# Tuning a minibinder against an AlpA family regulator

The target is an AlpA family transcriptional regulator from Camelimonas, possibly just one domain of it.

Target sequence: MNHYEKIPQTKSERDVSAPACGAYAVRLPEAMRRTGLGRSTLYRAIAAGSLRSIKVGKCRLFRITDIEAFLEGSANG

The starting design is an 84-residue minibinder with three helices: SEEDPAIILARVLDILFEIIERFRVSADVLLTILATVRVIVKQLVKQLEEEGDEEEKEDVRDIFDDFEKFVRRHIRRAKRAENN

The two are predicted to dock like this:
């Protein structure tokens, strides 16, 4: 009694059929999607110290909790 | 800190965004600023190409493209003010 699932056929959900590079961190394109902000705006936030990022090798990552903290700080502002 | 080229560029451009927004900067000065930043960006892209960092290279180019659009809007505004 619980078998009906509507699976939306959105571009985002189809694109994530493979696991992301870490369950709690995302790359810049996903950070842009989650925040609704452009690349330049996010980099300016990194430079200002309001958004934390981590670079592992040539891969820039954003922890979900850091993205959430950034958005909470902006909303309270 | 400011080791990454894209972060360094973003910091410099944030200062320039502020200056251009707060002061009436002439079209000639705006063109000079844009040309200077373009030279810096070309050097950063070359460095990132040598390091094989295609992701940050794309980021640097994208950041510059946004800045160029902003500056060209201000150039148009400055030229209209000169003609009126």
């Amino acid at each position: 009694m619980n078998h009906y699932e509507k699976i939306p056929q959105t571009k985002s959900e189809r694109d994530v059929s493979a696991p992301a590079c870490g369950a709690y961190a995302v790359r810049l394109p996903e950070a842009m999607r989650r925040t609704g902000l452009g690349r330049s705006t996010l980099y300016r936030a990194i430079a200002a110290g309001s958004l934390r990022s981590i670079k592992v090798g040539k891969c820039r990552l954003f922890r979900i909790t850091d993205i959430e903290a950034f958005l909470e700080g902006s909303a309270n502002g | 800190s400011e080791e990454d080229p894209a972060i360094i560029l973003a910091r410099v451009l944030d200062i320039l965004f502020e200056i251009i927004e707060r002061f009436r900067v002439s079209a000639d000065v705006l063109l000079t600023i844009l040309a200077t930043v373009r030279v810096i960006v070309k050097q950063l892209v070359k460095q990132l190409e040598e390091e094989g960092d295609e992701e940050e290279k794309e980021d640097v180019r994208d950041i510059f493209d946004d800045f160029e659009k902003f500056v060209r809007r201000h150039i148009r505004r400055a030229k209209r003010a000169e003609n009126n």

Every structure and binding effect described here comes from computation, with nothing measured.

Binder helices 1 and 3 lie against a target helix. From helix 1, A6, I7 and A10 gather around the target's Y43, R11 hydrogen-bonds to the backbone of A47, and D14 and F17 meet R44. From helix 3, I63 rests on Y43 and D66 hydrogen-bonds to S40. The binder's acidic D4, D53, E55, E56, D59 and D62 form salt bridges among the target's R27, R39, K55 and R60.

Each mutant is built from and compared with the reference, the best design so far.

## D14T, D53S and D62N

What happens when three binder aspartates become neutral? Binding is predicted to weaken sharply. In the reference, D14, D53 and D62 pair with the target's R44, K55 and R39, respectively. The mutant cannot be placed reliably on the target. Lost charge attraction is a plausible cause, though no single mutation can be blamed.

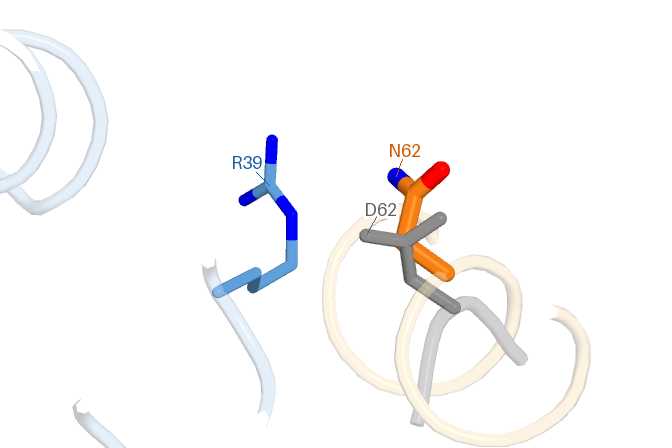
D62N beside the target's R39, with the old side chain gray, the new one orange and target residues blue. The close-ups each come from a single predicted structure, whose polar contacts are dashed; some don't hold up in repeat predictions, and the text doesn't count them.

## I7V, V12I, F17I and I63M

How does a reshuffle of hydrophobic side chains in helices 1 and 3 fare? It is predicted to strengthen binding, and this mutant becomes the reference. V7 keeps the packing against the target's Y43, I46 and A47, I17 still rests on R44, and position 12 has no lasting contact. Flexible M63 reaches S40 as well as Y43, which may improve the fit, but the credit belongs to the set.

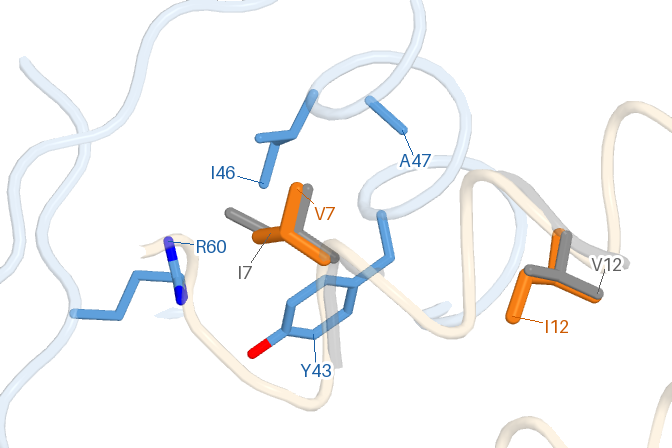
I7V and V12I, with the target's Y43, I46, A47 and R60.

## D14N, E51R and E56W

Can an amide, a base and an aromatic ring stand in for three acids? The mutant is predicted to bind much more weakly. N14 trades a salt bridge with the target's R44 for a hydrogen bond to its backbone. R51, in helix 2, only grazes K58, where E51 made a backbone hydrogen bond. W56 leans on Y43 and K55 but gives up the salt bridges to K55 and R60, and the new packing apparently cannot compensate.

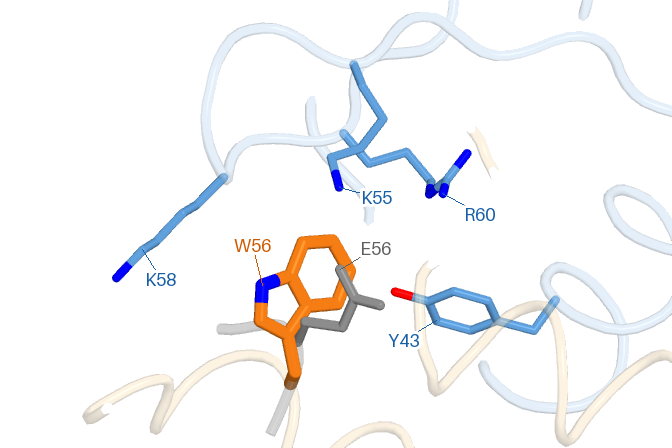
E56W among the target's Y43, K55, K58 and R60.

## E55R, E56R, D59Y and D62N

What if helix 3 exchanges four acids for basic and neutral residues? These mutations are predicted to weaken binding severely, and no dependable pose emerges. The original acids pair with the target's R27, K55, R60 and R39, and D59 also hydrogen-bonds to Y43. Arginines facing this positive surface probably turn attraction into repulsion.

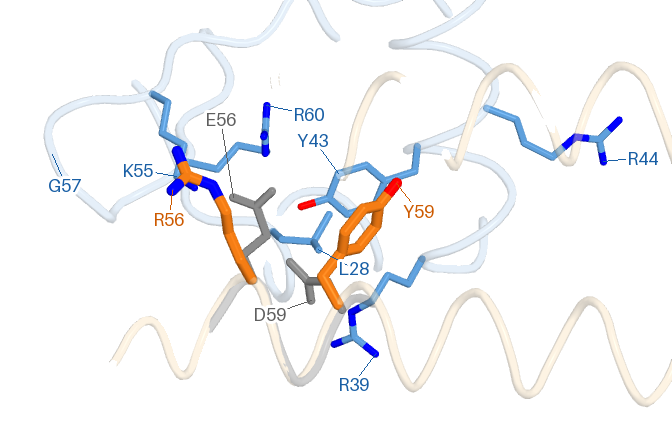
D59Y and E56R laid onto the reference's pose, near the target's R39, Y43, K55 and R60.

## V7T and E56H

What do threonine in helix 1 and histidine in helix 3 bring? Predicted binding drops steeply, and the mutant's placement is uncertain. Threonine has valine's shape but would put a hydroxyl against the target's Y43, I46 and A47. Histidine lacks the negative charge that E56 offers K55 and R60. Either could be responsible.

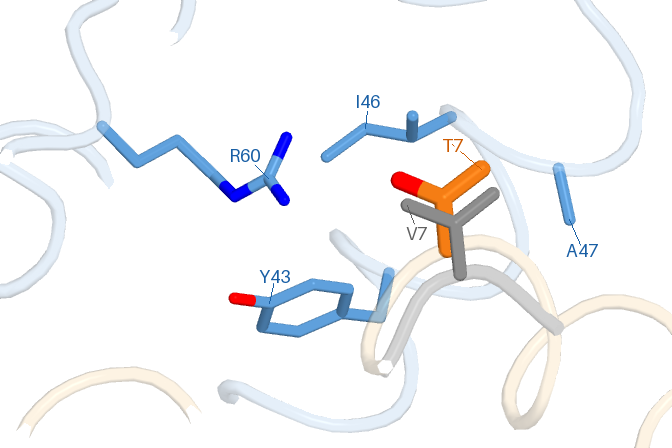
V7T laid onto the reference's pose, with the target's Y43, I46, A47 and R60.

## D53N, E56S, D62E and D66E

Suppose two acids lose their charge while two others grow longer: what follows? The set is predicted to weaken binding greatly, with no trustworthy pose. N53 and S56 remove the binder's charged partners for the target's K55. E62 and E66 stay acidic, although their extra length might upset the contacts with R39 and S40.

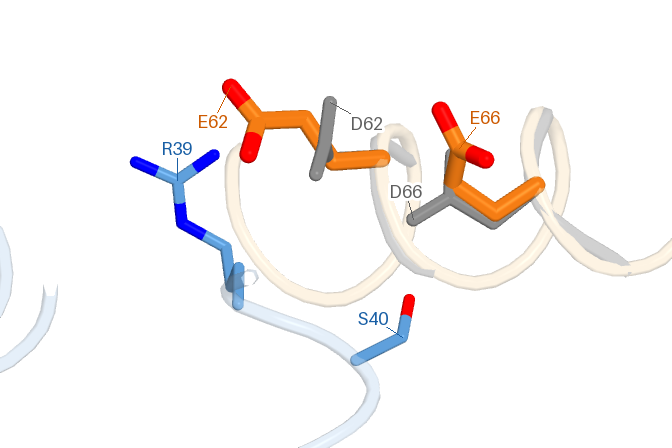
D62E and D66E laid onto the reference's pose, beside the target's R39 and S40.

## D14G and E18T

How does helix 1 respond to losing two acids? This pair is predicted to strengthen binding and is carried forward. G14 hardly reaches the target's R44, so the D14 salt bridge is gone, and position 18 has no stable contact before or after. The contacts do not explain the gain. They do show that this bridge is dispensable, which suggests that the earlier losses involving D14 arose from the accompanying mutations.

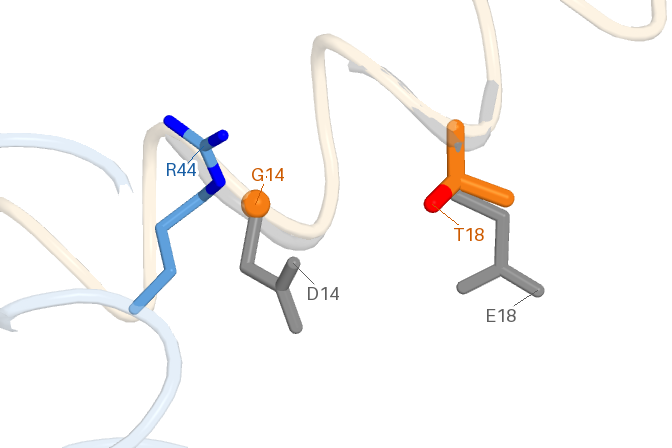
D14G and E18T near the target's R44.

## D4S, I15E and D65A

Does it matter if serine enters the binder's opening loop while helices 1 and 3 each change once? Predicted binding stays about level, so the reference stands. S4 replaces the salt bridge to the target's R60 with a hydrogen bond, which seems sufficient, perhaps because the binder's E56 also serves R60. Positions 15 and 65 stay clear of the target.

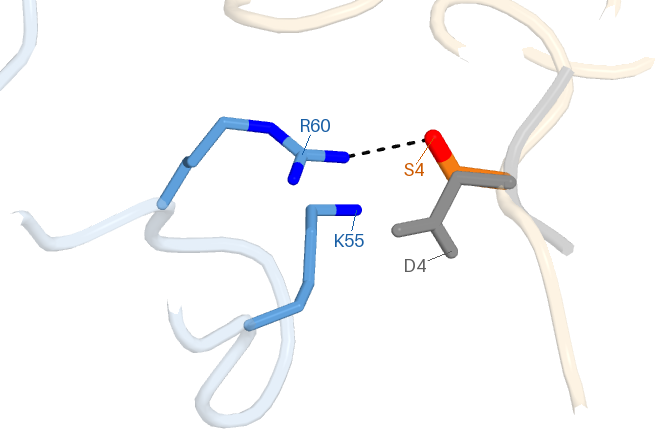
D4S with the target's K55 and R60.

## R22T, V29T, L31R and T32R

What comes of one mutation in helix 1 and three in helix 2? Binding is predicted to be essentially unchanged, and none is kept. These positions make no regular contact with the target in either design, which may be why even added arginines are tolerated.

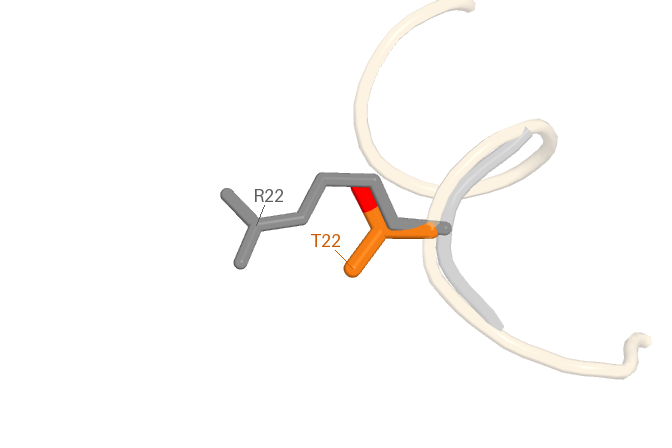
R22T, with no target residue near enough to draw.

## D4E, G52E, E56D and D66L

What if two acids change length, a loop glycine becomes glutamate and helix 3 gains a leucine? A large loss of binding is predicted, and the mutant finds no convincing pose. In the reference, G52 makes a backbone hydrogen bond to the target's K58, and a side chain could strain that loop. Leucine cannot reproduce the D66 hydrogen bond to S40, while the acids at 4 and 56 alter their reach toward R60. These effects cannot be separated.

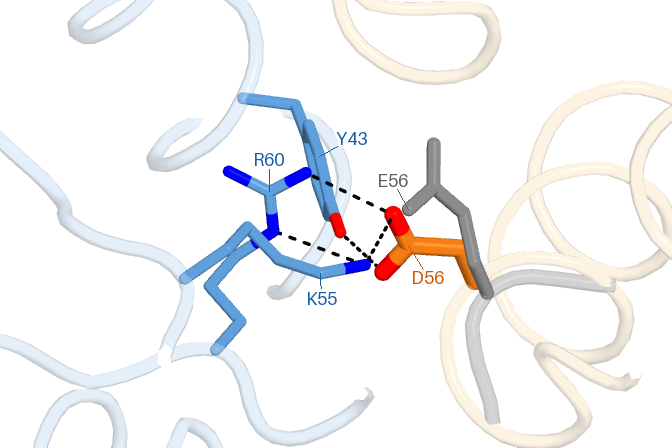
E56D with the target's Y43, K55 and R60.

## L13E, V25L and V29T

How do mutations in helix 1, the following loop and helix 2 combine? They are predicted to strengthen binding, giving a new reference. None of the three positions holds a contact with the target before or after, so the contacts offer no explanation. A shift in the binder's own packing or overall charge is possible.

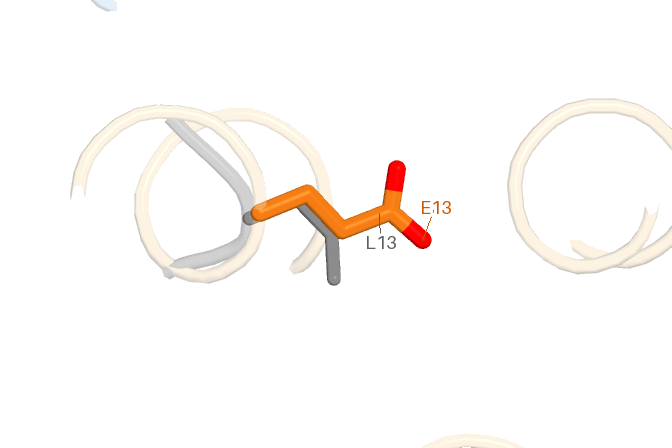
L13E, with no target residue within drawing range.

## V7T and M63E

Can two hydrophobic positions turn polar? Binding is predicted to become far weaker, leaving the pose unresolved. The binder's V7 and M63 both pack against the target's Y43, and surrounding that ring with a hydroxyl and a carboxylate probably costs hydrophobic contact. V7T has now appeared in two large predicted losses, though never alone.

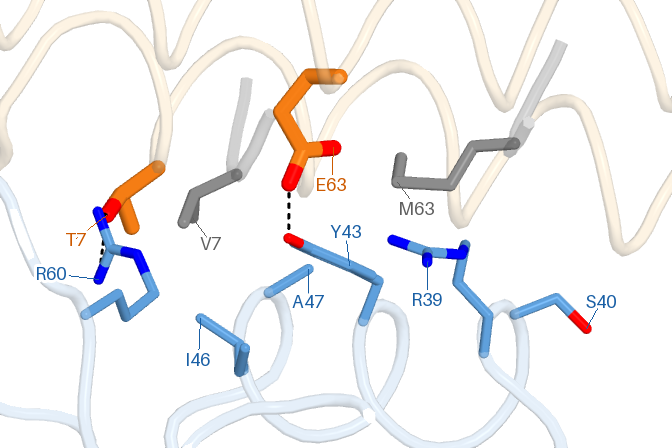
V7T and M63E, with the target's R39, S40, Y43, I46, A47 and R60.

## D4S, E21Q, T36N and K42R

What does serine at position 4 do alongside conservative swaps in helices 1 and 2? The mutant is predicted to bind about as well as the reference, which stays. S4 again hydrogen-bonds to the target's R60 in place of a salt bridge, and the other positions lie outside the interface.

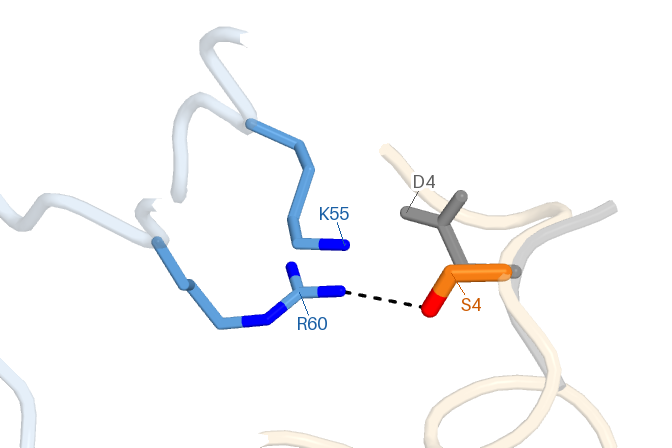
D4S beside the target's K55 and R60.

## D53N, E55P and D59N

What happens when two aspartates become amides and proline enters helix 3? The combination is predicted to weaken binding substantially. N53 loses its bridge to the target's K55 and only brushes K58, while P55 lets go of R27. N59 hydrogen-bonds to R39 but loses the salt bridge and its hold on Y43. The binder's E56 also releases K55, and a new bridge from D4 to K55 appears unable to repair the network.

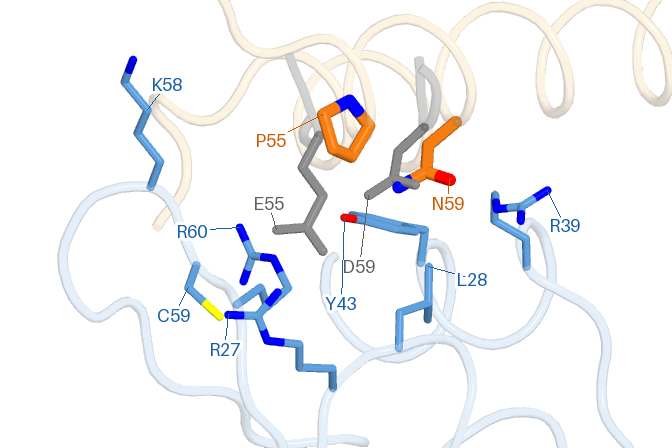
D59N and E55P, with the target's R27, R39, Y43, K58 and R60.

## D4E, E51S and E56K

How does a charge reversal in helix 3 fare with a longer acid at 4 and serine at 51? Predicted binding falls heavily. The binder's K56 hydrogen-bonds to the backbone of the target's K58 but sits close to the like-charged K55. S51 scarcely meets K58, and the binder's D53 and E55 lose their salt bridges too. Although E4 bridges both K55 and R60, repulsion may be unsettling the whole region.

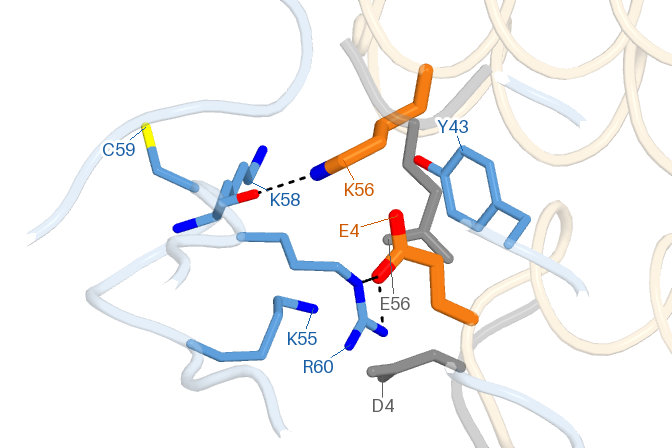
E56K and D4E, with the target's Y43, K55, K58, C59 and R60.

## D4S and K69R

What about serine at 4 paired with a lysine-to-arginine swap in helix 3? No appreciable change in binding is predicted, and the reference is retained. S4 keeps a hydrogen bond to the target's R60, and position 69 has no persistent contact. The charge at position 4 again looks optional.

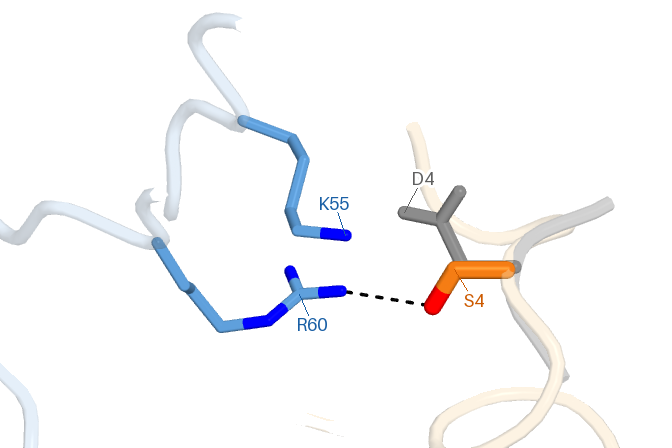
D4S near the target's K55 and R60.

## E56D and D59T

What follows if helix 3 takes a shorter acid and a threonine? The pair is predicted to weaken binding markedly. D56 still bridges the target's K55 and R60. T59 packs against R39 and Y43 and hydrogen-bonds to R39, but loses the R39 salt bridge and the Y43 hydrogen bond. That points toward position 59, although the shorter reach of D56 could contribute.

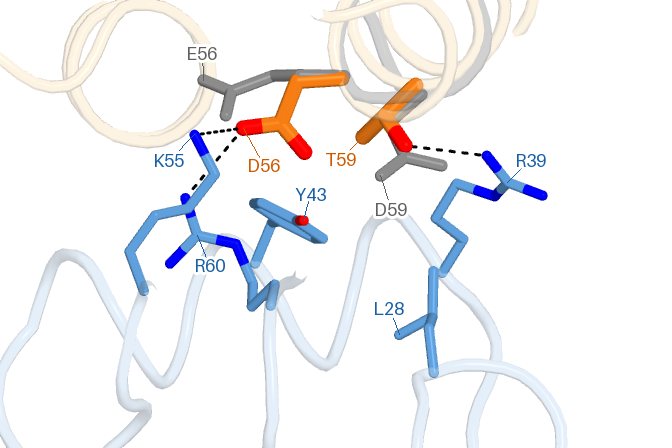
D59T and E56D, with the target's L28, R39, Y43, K55 and R60.

## The resulting design

The best design carries I7V, V12I, L13E, D14G, F17I, E18T, V25L, V29T and I63M. It is predicted to bind far more strongly than the start, with a confidently modelled interface.

Final sequence: SEEDPAVILARIEGILITIIERFRLSADTLLTILATVRVIVKQLVKQLEEEGDEEEKEDVRDMFDDFEKFVRRHIRRAKRAENN

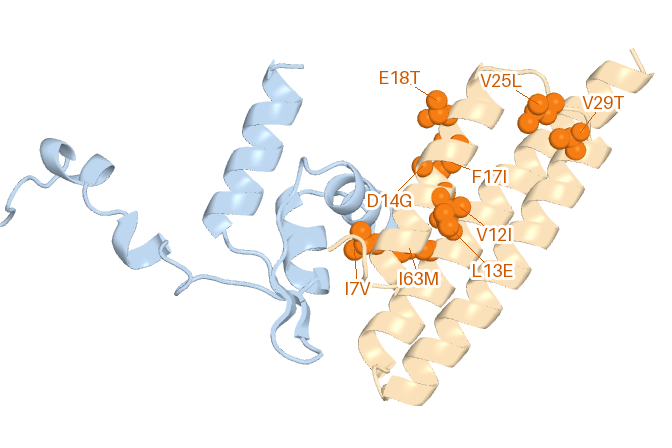
The final complex, with the target pale blue, the binder pale orange and side chains that differ from the start as orange spheres.

## What this target wants

The predictions favor a hydrophobic center flanked by acids. The binder's A6, V7, A10 and M63 cover the target's Y43, with V7 extending to I46 and A47 and I17 resting on R44. Polar replacements at 7 and 63 appear only in mutants predicted to bind much more weakly.

The favored acids are the binder's D53 and E56 facing the target's K55, E56 also facing R60, E55 facing R27, and D59 and D62 facing R39. Every mutant altering E56 or D59 shows a large predicted loss, though always with other mutations present. The predictions argue against neutralizing or reversing these charges, and for retaining the backbone contacts from E51 and G52 to K58 and the D66 hydrogen bond to S40.

Some salt bridges seem expendable: position 4 accepts serine, and the best design has glycine at 14. Positions away from the interface offer the most freedom, and changing them can still improve predicted binding.